The surface of Immunity protein 51, from Actinomycetes, poses a mixed chemical problem. Nonpolar side chains lie among carboxylates and exposed peptide groups, so a binder must cover the former while compensating the latter for any water it displaces. All structures and outcomes described here are model predictions, and none comes from experiment.

The target sequence is: MFFEPDGASPVGFHGRDGSGFGETWSPLRLGIDQWQHAPVFPLRLIEPTPGKYSLLLEAGTTRVDDVIENLGHEPNGYFWEGVAQVLVGTEAPALEGRFSYDPEGGMFCAYGKDRGALEELGTLMATVATDADRARRLVATAEANGFEFDD

The starting nanobody is: EVQLVESGGGLVKPGGSLRLSCAASGRTSGIYTMAWFRQAPGKEREFVSAINIFGVTHYADSVKGRFTISRDNAKNSLYLQMNSLRAEDTAVYYCAAWRRISGGTGEEAYEYWGQGTLVTVSS

Modelled complex:
């Protein structure tokens, strides 16, 4: 049975329910398949069903969490969705429309059928998640232009 | 809830210039992308140009190098400078707005639309 994202969000557990109903690559069944799509730690790319991908970042796990807090933000899944939107809107406009977001407080999630777009997004987000100066500059640019993080 | 009002349309000769404006009013917070579309008589409405709140622009191939989109985020205003106008640029020009940063080129992405301003380029 094939799943397609609808206009809202995927049904059932998303991002947190890694258990596969017969799938061998669910997050709860840790294996090399989960890592074969990972762009750069701490972002993870998974394939919860064949041909559908999710890019994930667990909140509270990055080197820049303290920097984000010092900037007056919560480093939750909603903040990282904001980071993804700013990156797409400033550095990677070709990614526009190629995936959807479904974050939670504890986890960032982007999902879709376009694996390449999600890999590219993950690579960009990892550069922010591992570099305090880049994180500061991204937040400063976003806010100077009127973008509001939903953290 | 959001109103978009275009102005600046008119009659010009080929090779001439016009500057269109669009003022957004109402609940304008979170309008991150603004765009121009146009519709010539008997044709489907087509994308012209878009700009996001960071100033990143997109242009239809038919207008690249001749048209320049800009915006003033503080005033929630959108502009289109049209140079080197051609007869095929004759159309009603529409301002459109969207609550996402991305610069989608399909009209179905845009939530808010103005009433349009007519540009006529006489051959």
């Amino acid at each position: 049975m094939f799943f397609e994202p609808d206009g809202a969000s995927p049904v059932g557990f998303h991002g947190r329910d890694g258990s596969g109903f017969g799938e061998t690559w669910s997050p709860l069944r840790l294996g090399i398949d989960q890592w074969q799509h990972a762009p750069v730690f701490p972002l993870r790319l998974i394939e919860p069903t064949p041909g559908k991908y999710s890019l994930l970042l667990e909140a509270g796990t990055t080197r820049v969490d303290d920097v984000i807090e010092n900037l007056g933000h919560e480093p939750n899944g909603y903040f990282w969705e904001g980071v993804a939107q700013v990156l797409v809107g400033t550095e990677a406009p070709a990614l526009e429309g190629r995936f959807s977001y479904d974050p939670e407080g504890g986890m960032f999630c982007a999902y879709g059928k376009d694996r390449g777009a999600l890999e590219e997004l993950g690579t960009l987000m990892a550069t922010v998640a591992t570099d305090a100066d880049r994180a500061r500059r991204l937040v400063a640019t976003a806010e100077a232009n009127g973008f509001e993080f939903d953290d | 809830e959001v109103q978009l009002v275009e102005s600046g349309g008119g009659l010009v000769k080929p090779g001439g210039s016009l500057r269109l404006s669009c003022a957004a009013s109402g609940r304008t917070s979170g309008i991150y992308t603004m765009a121009w579309f146009r519709q010539a008589p008997g044709k489907e409405r087509e994308f012209v140009s878009a700009i996001n709140i960071f100033g990143v622009t997109h242009y239809a191939d038919s207008v690249k190098g001749r048209f320049t989109i800009s915006r003033d985020n503080a005033k929630n205003s959108l502009y289109l400078q049209m140079n080197s106008l051609r007869a095929e640029d004759t159309a009603v020009y529409y301002c459109a707005a969207w609550r996402r940063i991305s610069g989608g080129t399909g009209e179905e992405a845009y939530e808010y639309w103005g009433q349009g301003t007519l540009v006529t380029v006489s051959s």

Numbering runs sequentially along each chain, without an antibody scheme. Initially, the binder's CDR2 loop lays Phe54 against the target's helices, flanked by Tyr32 of CDR1 and Ile101 of CDR3. Each round mutates the baseline, the best design so far.

## Round 1: positions 58, 99 and 105

Mutating His58 to Lys, Arg99 to Tyr and Thr105 to Ile gives a design that ranks higher and becomes the baseline. In CDR2, His58 only grazes target Pro93, while the two CDR3 positions have no stable partner. The nanobody adopts a different pose, but none of the new side chains holds a contact, leaving the gain unexplained.

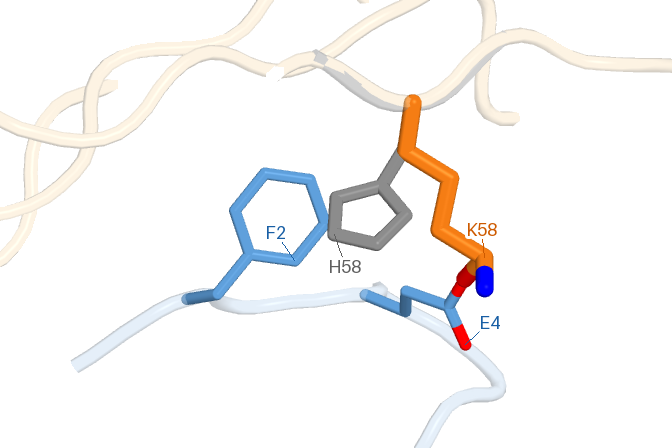
His58 (gray, old binder laid onto the new pose) to Lys (orange), with target Phe2 and Glu4 (blue). Here and below, any dashes link polar atoms that lie close in one sampled model; some don't hold up in repeat predictions, and the text doesn't count them.

## Round 2: position 102

Ser102 to Arg is computed to be favorable and is kept. This CDR3 residue trades a hydrogen bond to target Glu81 for packing and a salt bridge with target Asp150. A long, cationic side chain plausibly suits this acidic patch.

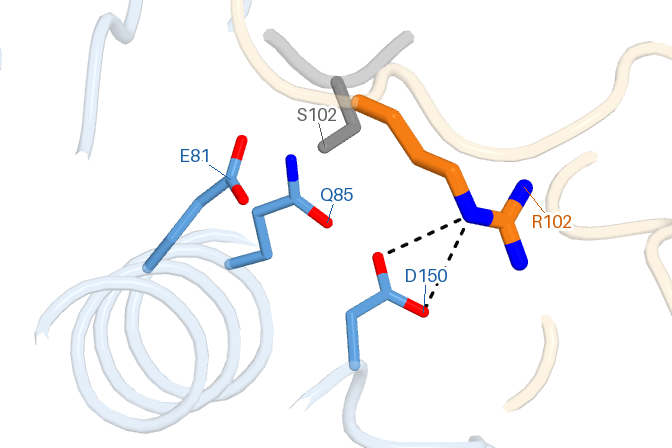
Ser102 to Arg, with target Glu81, Gln85 and Asp150.

## Round 3: positions 100, 102 and 106

With Arg100 to Tyr, Arg102 to Trp and Gly106 to Ala, the design ranks far lower. Both CDR3 salt bridges to target Asp150 disappear, along with the contacts from binder Arg100 to target Gln85, Phe147 and Glu148. In the altered pose, only the tryptophan finds a partner, target Glu96. Lost charge complementarity is a likely cause.

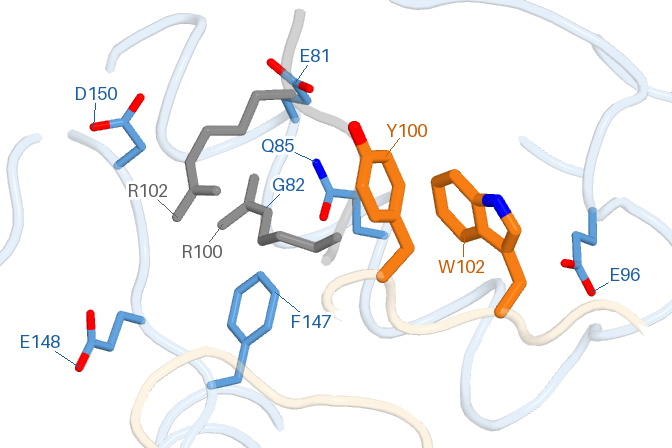
Arg100 to Tyr and Arg102 to Trp, with target Gln85, Glu96 and Asp150.

## Round 4: positions 98, 101 and 102

Trp98 to Arg, Ile101 to Val and Arg102 to Ser are predicted to boost binding greatly, and all carry forward. As the pose shifts, binder residue 98 leaves target Pro10 to form a salt bridge with target Glu96, against which the valine also rests. The restored serine gives up target Asp150 but hydrogen-bonds to the backbone of target Tyr101. Binder Tyr32 and Gly103 gain bonds to the target backbone at Gly89 and Phe99, respectively. The loop appears better seated, though no single mutation can be credited.

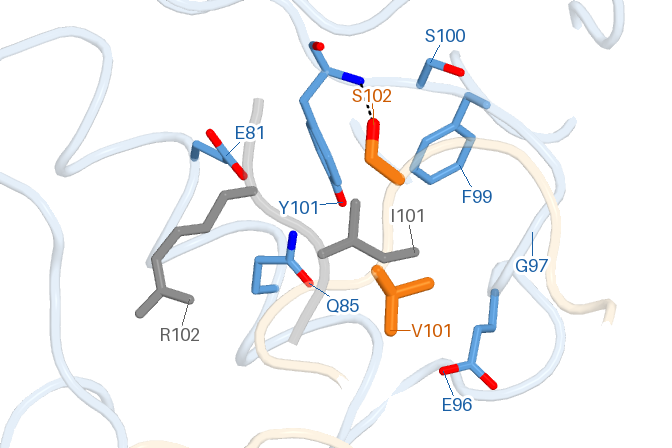
Ile101 to Val and Arg102 to Ser, with target Gln85, Glu96 and Tyr101.

## Round 5: positions 58, 101 and 105

Reverting Lys58 to His, Val101 to Ile and Ile105 to Thr is inferior by the score. Lys58 by now forms a salt bridge with target Glu96, which histidine does not reproduce. The other two positions keep their partners, so the penalty may reflect that missing bridge, or binder Arg100 releasing target Phe147 and Glu148.

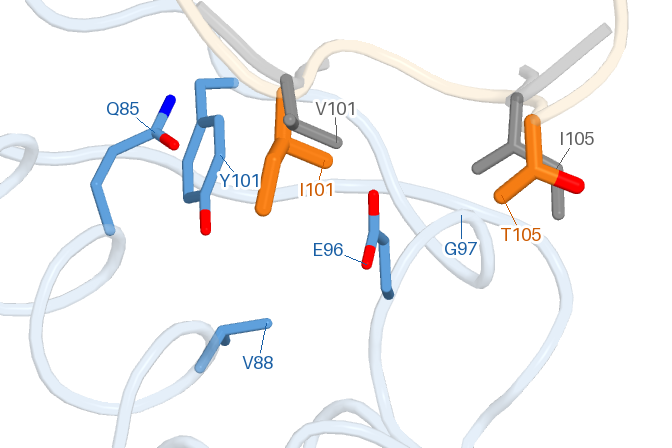
Val101 to Ile and Ile105 to Thr, with target Gln85 and Glu96.

## Round 6: positions 29, 33 and 102

Ser29 to Ala, Thr33 to Val and Ser102 to Pro are computed to be strongly unfavorable. The serines' hydrogen bonds to target Glu148 and Tyr101 vanish, whereas the threonine has little contact to lose. Proline cannot donate a hydrogen bond and may distort CDR3, consistent with binder Val101 losing its bond to target Gln85.

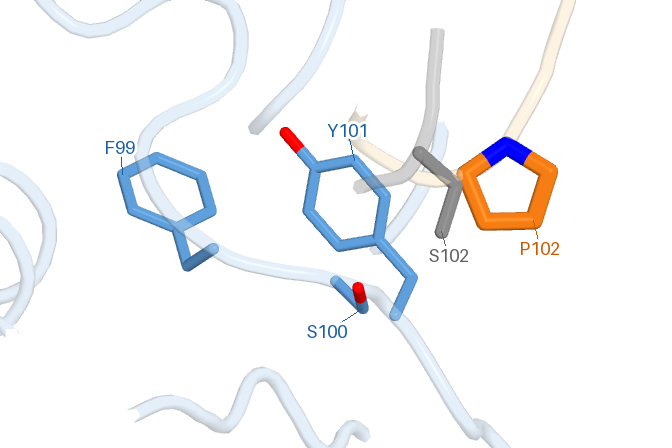
Ser102 to Pro, with target Phe99, Ser100 and Tyr101.

## Round 7: positions 53, 100 and 102

Combining Ile53 to Phe, Arg100 to Ile and Ser102 to Val ranks much lower. The phenylalanine extends CDR2 packing to target Phe147, but the isoleucine retains none of the arginine's contacts, and valine has no hydroxyl for the target Tyr101 backbone. Added nonpolar surface apparently cannot repay these losses.

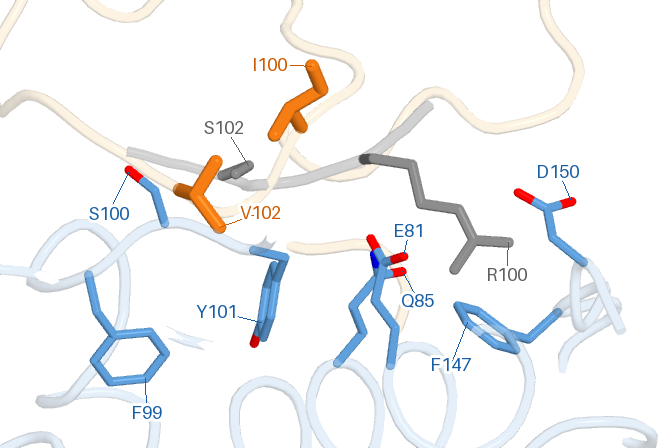
Arg100 to Ile and Ser102 to Val, with target Tyr101, Phe147 and Asp150.

## Round 8: positions 32, 56 and 100

Tyr32 to Gln, Val56 to Ser and Arg100 to Thr are predicted to diminish binding sharply. Glutamine still meets target Phe147 but lacks the tyrosine's bonds to the target backbone at Gln85 and Gly89. Serine only brushes target Pro93, and threonine forfeits the bridge to target Asp150. The pose shifts, perhaps because all three loops loosen together.

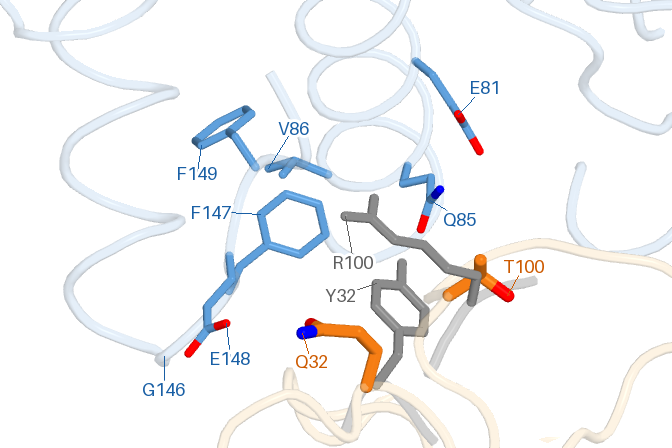
Tyr32 to Gln and Arg100 to Thr, with target Gln85, Phe147 and Glu148.

## Round 9: position 103

Gly103 to Lys alone is far inferior by the score. The glycine backbone hydrogen-bonds to target Phe99 and Ser100, whereas lysine makes neither bond, and binder Val101 and Ser102 lose theirs too. Such close approach probably depends on glycine's small size and conformational freedom.

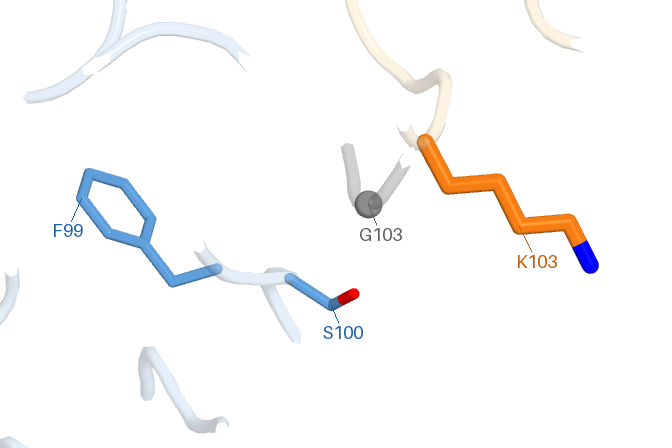
Gly103 to Lys, with target Phe99 and Ser100.

## Round 10: position 29

Ser29 to Asn leaves the ranking essentially unchanged, and serine stays. Its hydrogen bond to target Glu148 fades to a marginal contact, suggesting that this CDR1 interaction contributes little.

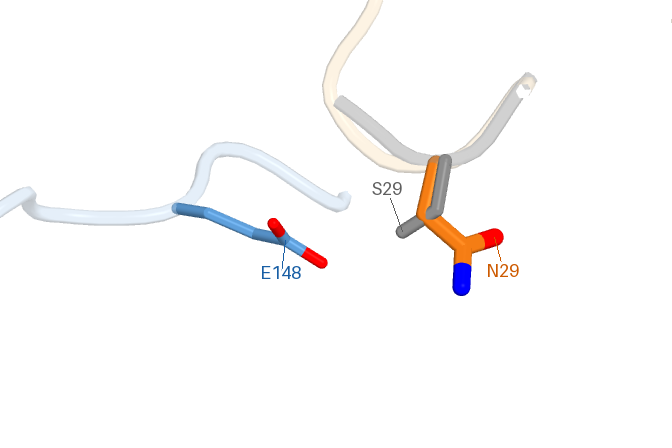
Ser29 to Asn, with target Glu148.

## Round 11: positions 53, 102 and 105

The variant carrying Ile53 to Thr, Ser102 to Val and Ile105 to Tyr ranks far lower. Threonine replaces packing against target Asn145 and Gly146 with a bond to the Asn145 backbone, and the tyrosine meets target Gly97 instead of Glu96. Valine again lacks the bond to target Tyr101, while binder Tyr32 and Arg100 also lose contacts, so the damage seems distributed.

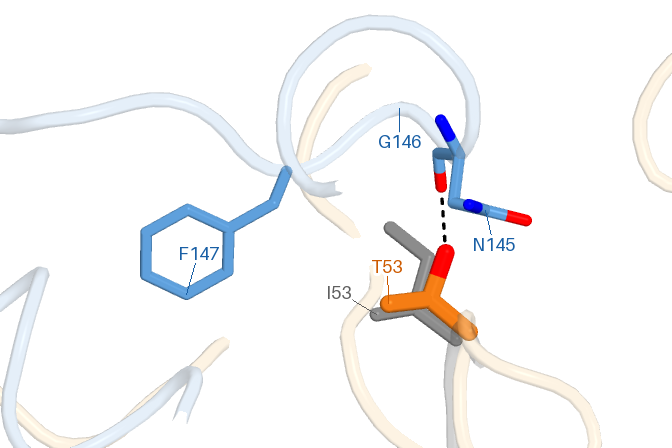
Ile53 to Thr, with target Asn145, Gly146 and Phe147.

## Round 12: positions 29, 32 and 103

Ser29 to Lys, Tyr32 to Ser and Gly103 to Leu are computed to be highly unfavorable. The pose shifts, with lysine bridging to target Glu148 and leucine contacting target Glu96 instead of Phe99 and Ser100. These new interactions apparently cannot offset the loss of the tyrosine's bonds and packing, or of the bridge from binder Arg100 to target Asp150.

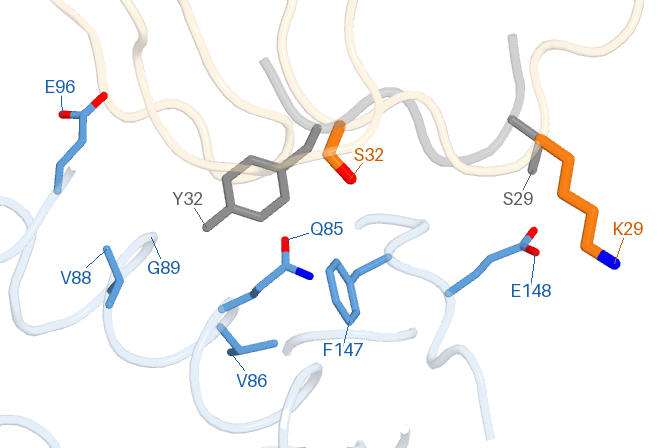
Tyr32 to Ser and Ser29 to Lys, with target Gln85, Phe147 and Glu148.

## Round 13: positions 58, 101 and 109

For Lys58 to Asp, Val101 to Leu and Ala109 to Arg, the prediction is greatly diminished binding. Leucine preserves the valine's contacts, and the arginine scarcely reaches the target. Aspartate removes the salt bridge to target Glu96 and may repel it, while binder Ser102 also loses its bond.

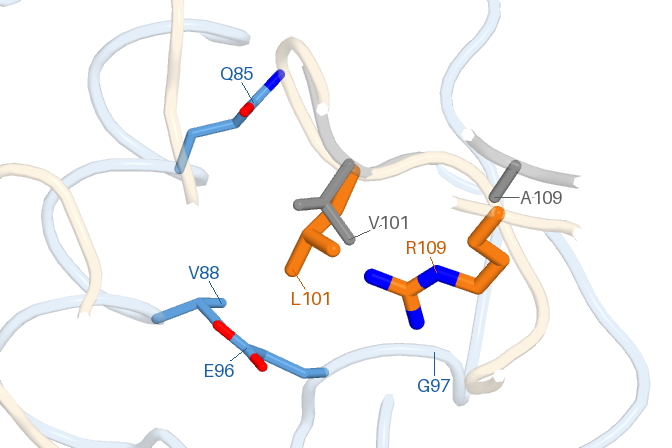
Val101 to Leu and Ala109 to Arg, with target Gln85, Glu96 and Gly97.

## Round 14: positions 29, 30 and 103

Ser29 to Tyr, Gly30 to Gln and Gly103 to Ser together rank much lower. No reliable pose emerges, so contacts cannot explain the result, although round 9 makes the loss of binder Gly103 a suspect.

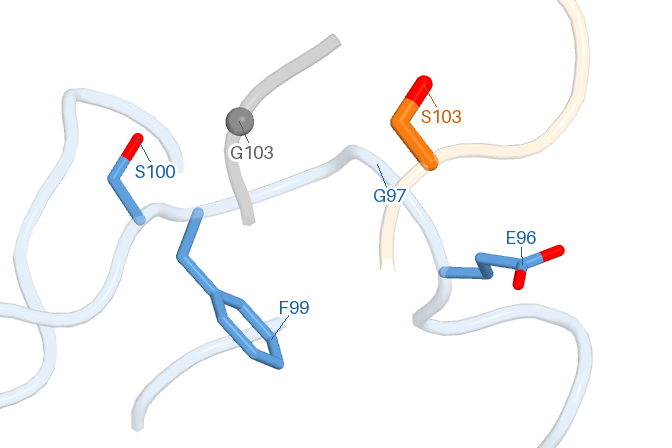
Gly103 to Ser, laid onto the baseline pose, with target Phe99 and Ser100.

## Round 15: position 102

Ser102 to Thr is inferior by the score. Although the hydroxyl remains, its bond to target Tyr101 is lost, as is that from binder Gly103 to target Ser100. The added methyl group may crowd the loop in this pose.

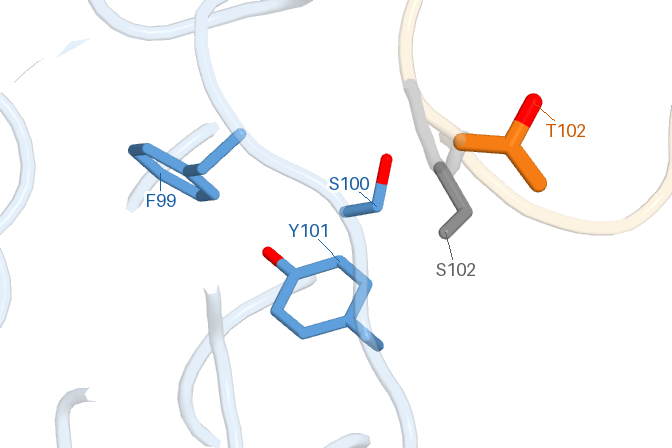
Ser102 to Thr, with target Phe99, Ser100 and Tyr101.

## Round 16: positions 32, 56 and 98

Tyr32 to Arg, Val56 to Trp and Arg98 to Phe are computed to be very unfavorable. The replaced residues engage target Gln85, Pro93 and Glu96, respectively, but the variant cannot be placed with confidence, so the cause remains unresolved.

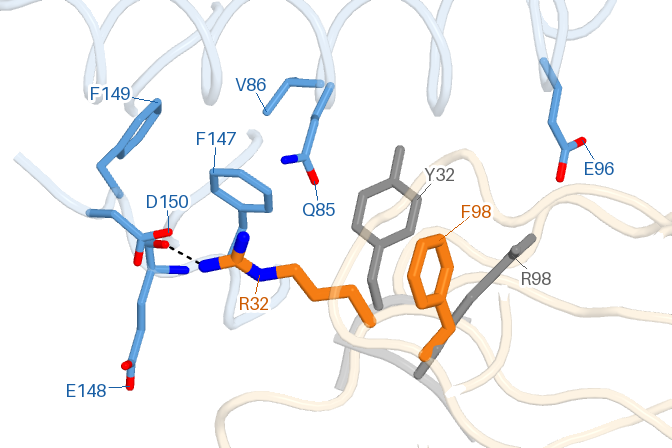
Tyr32 to Arg and Arg98 to Phe, with target Gln85, Glu96 and Phe147.

## The resulting interface

The best design is that of round 4, which ranks far higher than the start and has a confidently predicted interface. It carries His58 to Lys, Trp98 to Arg, Arg99 to Tyr, Ile101 to Val and Thr105 to Ile.

Its sequence is: EVQLVESGGGLVKPGGSLRLSCAASGRTSGIYTMAWFRQAPGKEREFVSAINIFGVTKYADSVKGRFTISRDNAKNSLYLQMNSLRAEDTAVYYCAARYRVSGGIGEEAYEYWGQGTLVTVSS

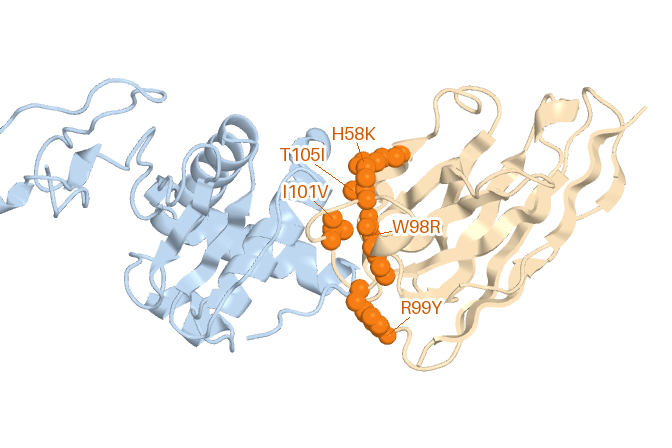
The final complex, with the target pale blue, the binder pale orange and the mutated side chains as orange spheres.

The predictions favor cationic side chains facing the target's carboxylates: binder Lys58 and Arg98 at target Glu96, and binder Arg100 at target Asp150. Over the helices and adjoining loop, they favor the binder's hydrogen-bonding Tyr32 and nonpolar Ile53 and Val56, with aliphatic Val101 and Ile105 beside target Glu96. These preferences are inferred from combined mutations, and binder Asn52 and Phe54, though in contact, remain untested.

The most direct evidence favors glycine at binder position 103 and, in the final pose, serine at 102, both bonding to the target backbone. Arginine at 102 outranks serine in an earlier pose, so that preference may depend on context. Binder position 29 tolerates asparagine. The changes to avoid, by these predictions, are bulk at 103, threonine, valine or proline at 102, loss of the Tyr32 ring, and removal or reversal of the positive charges at 58, 98 and 100.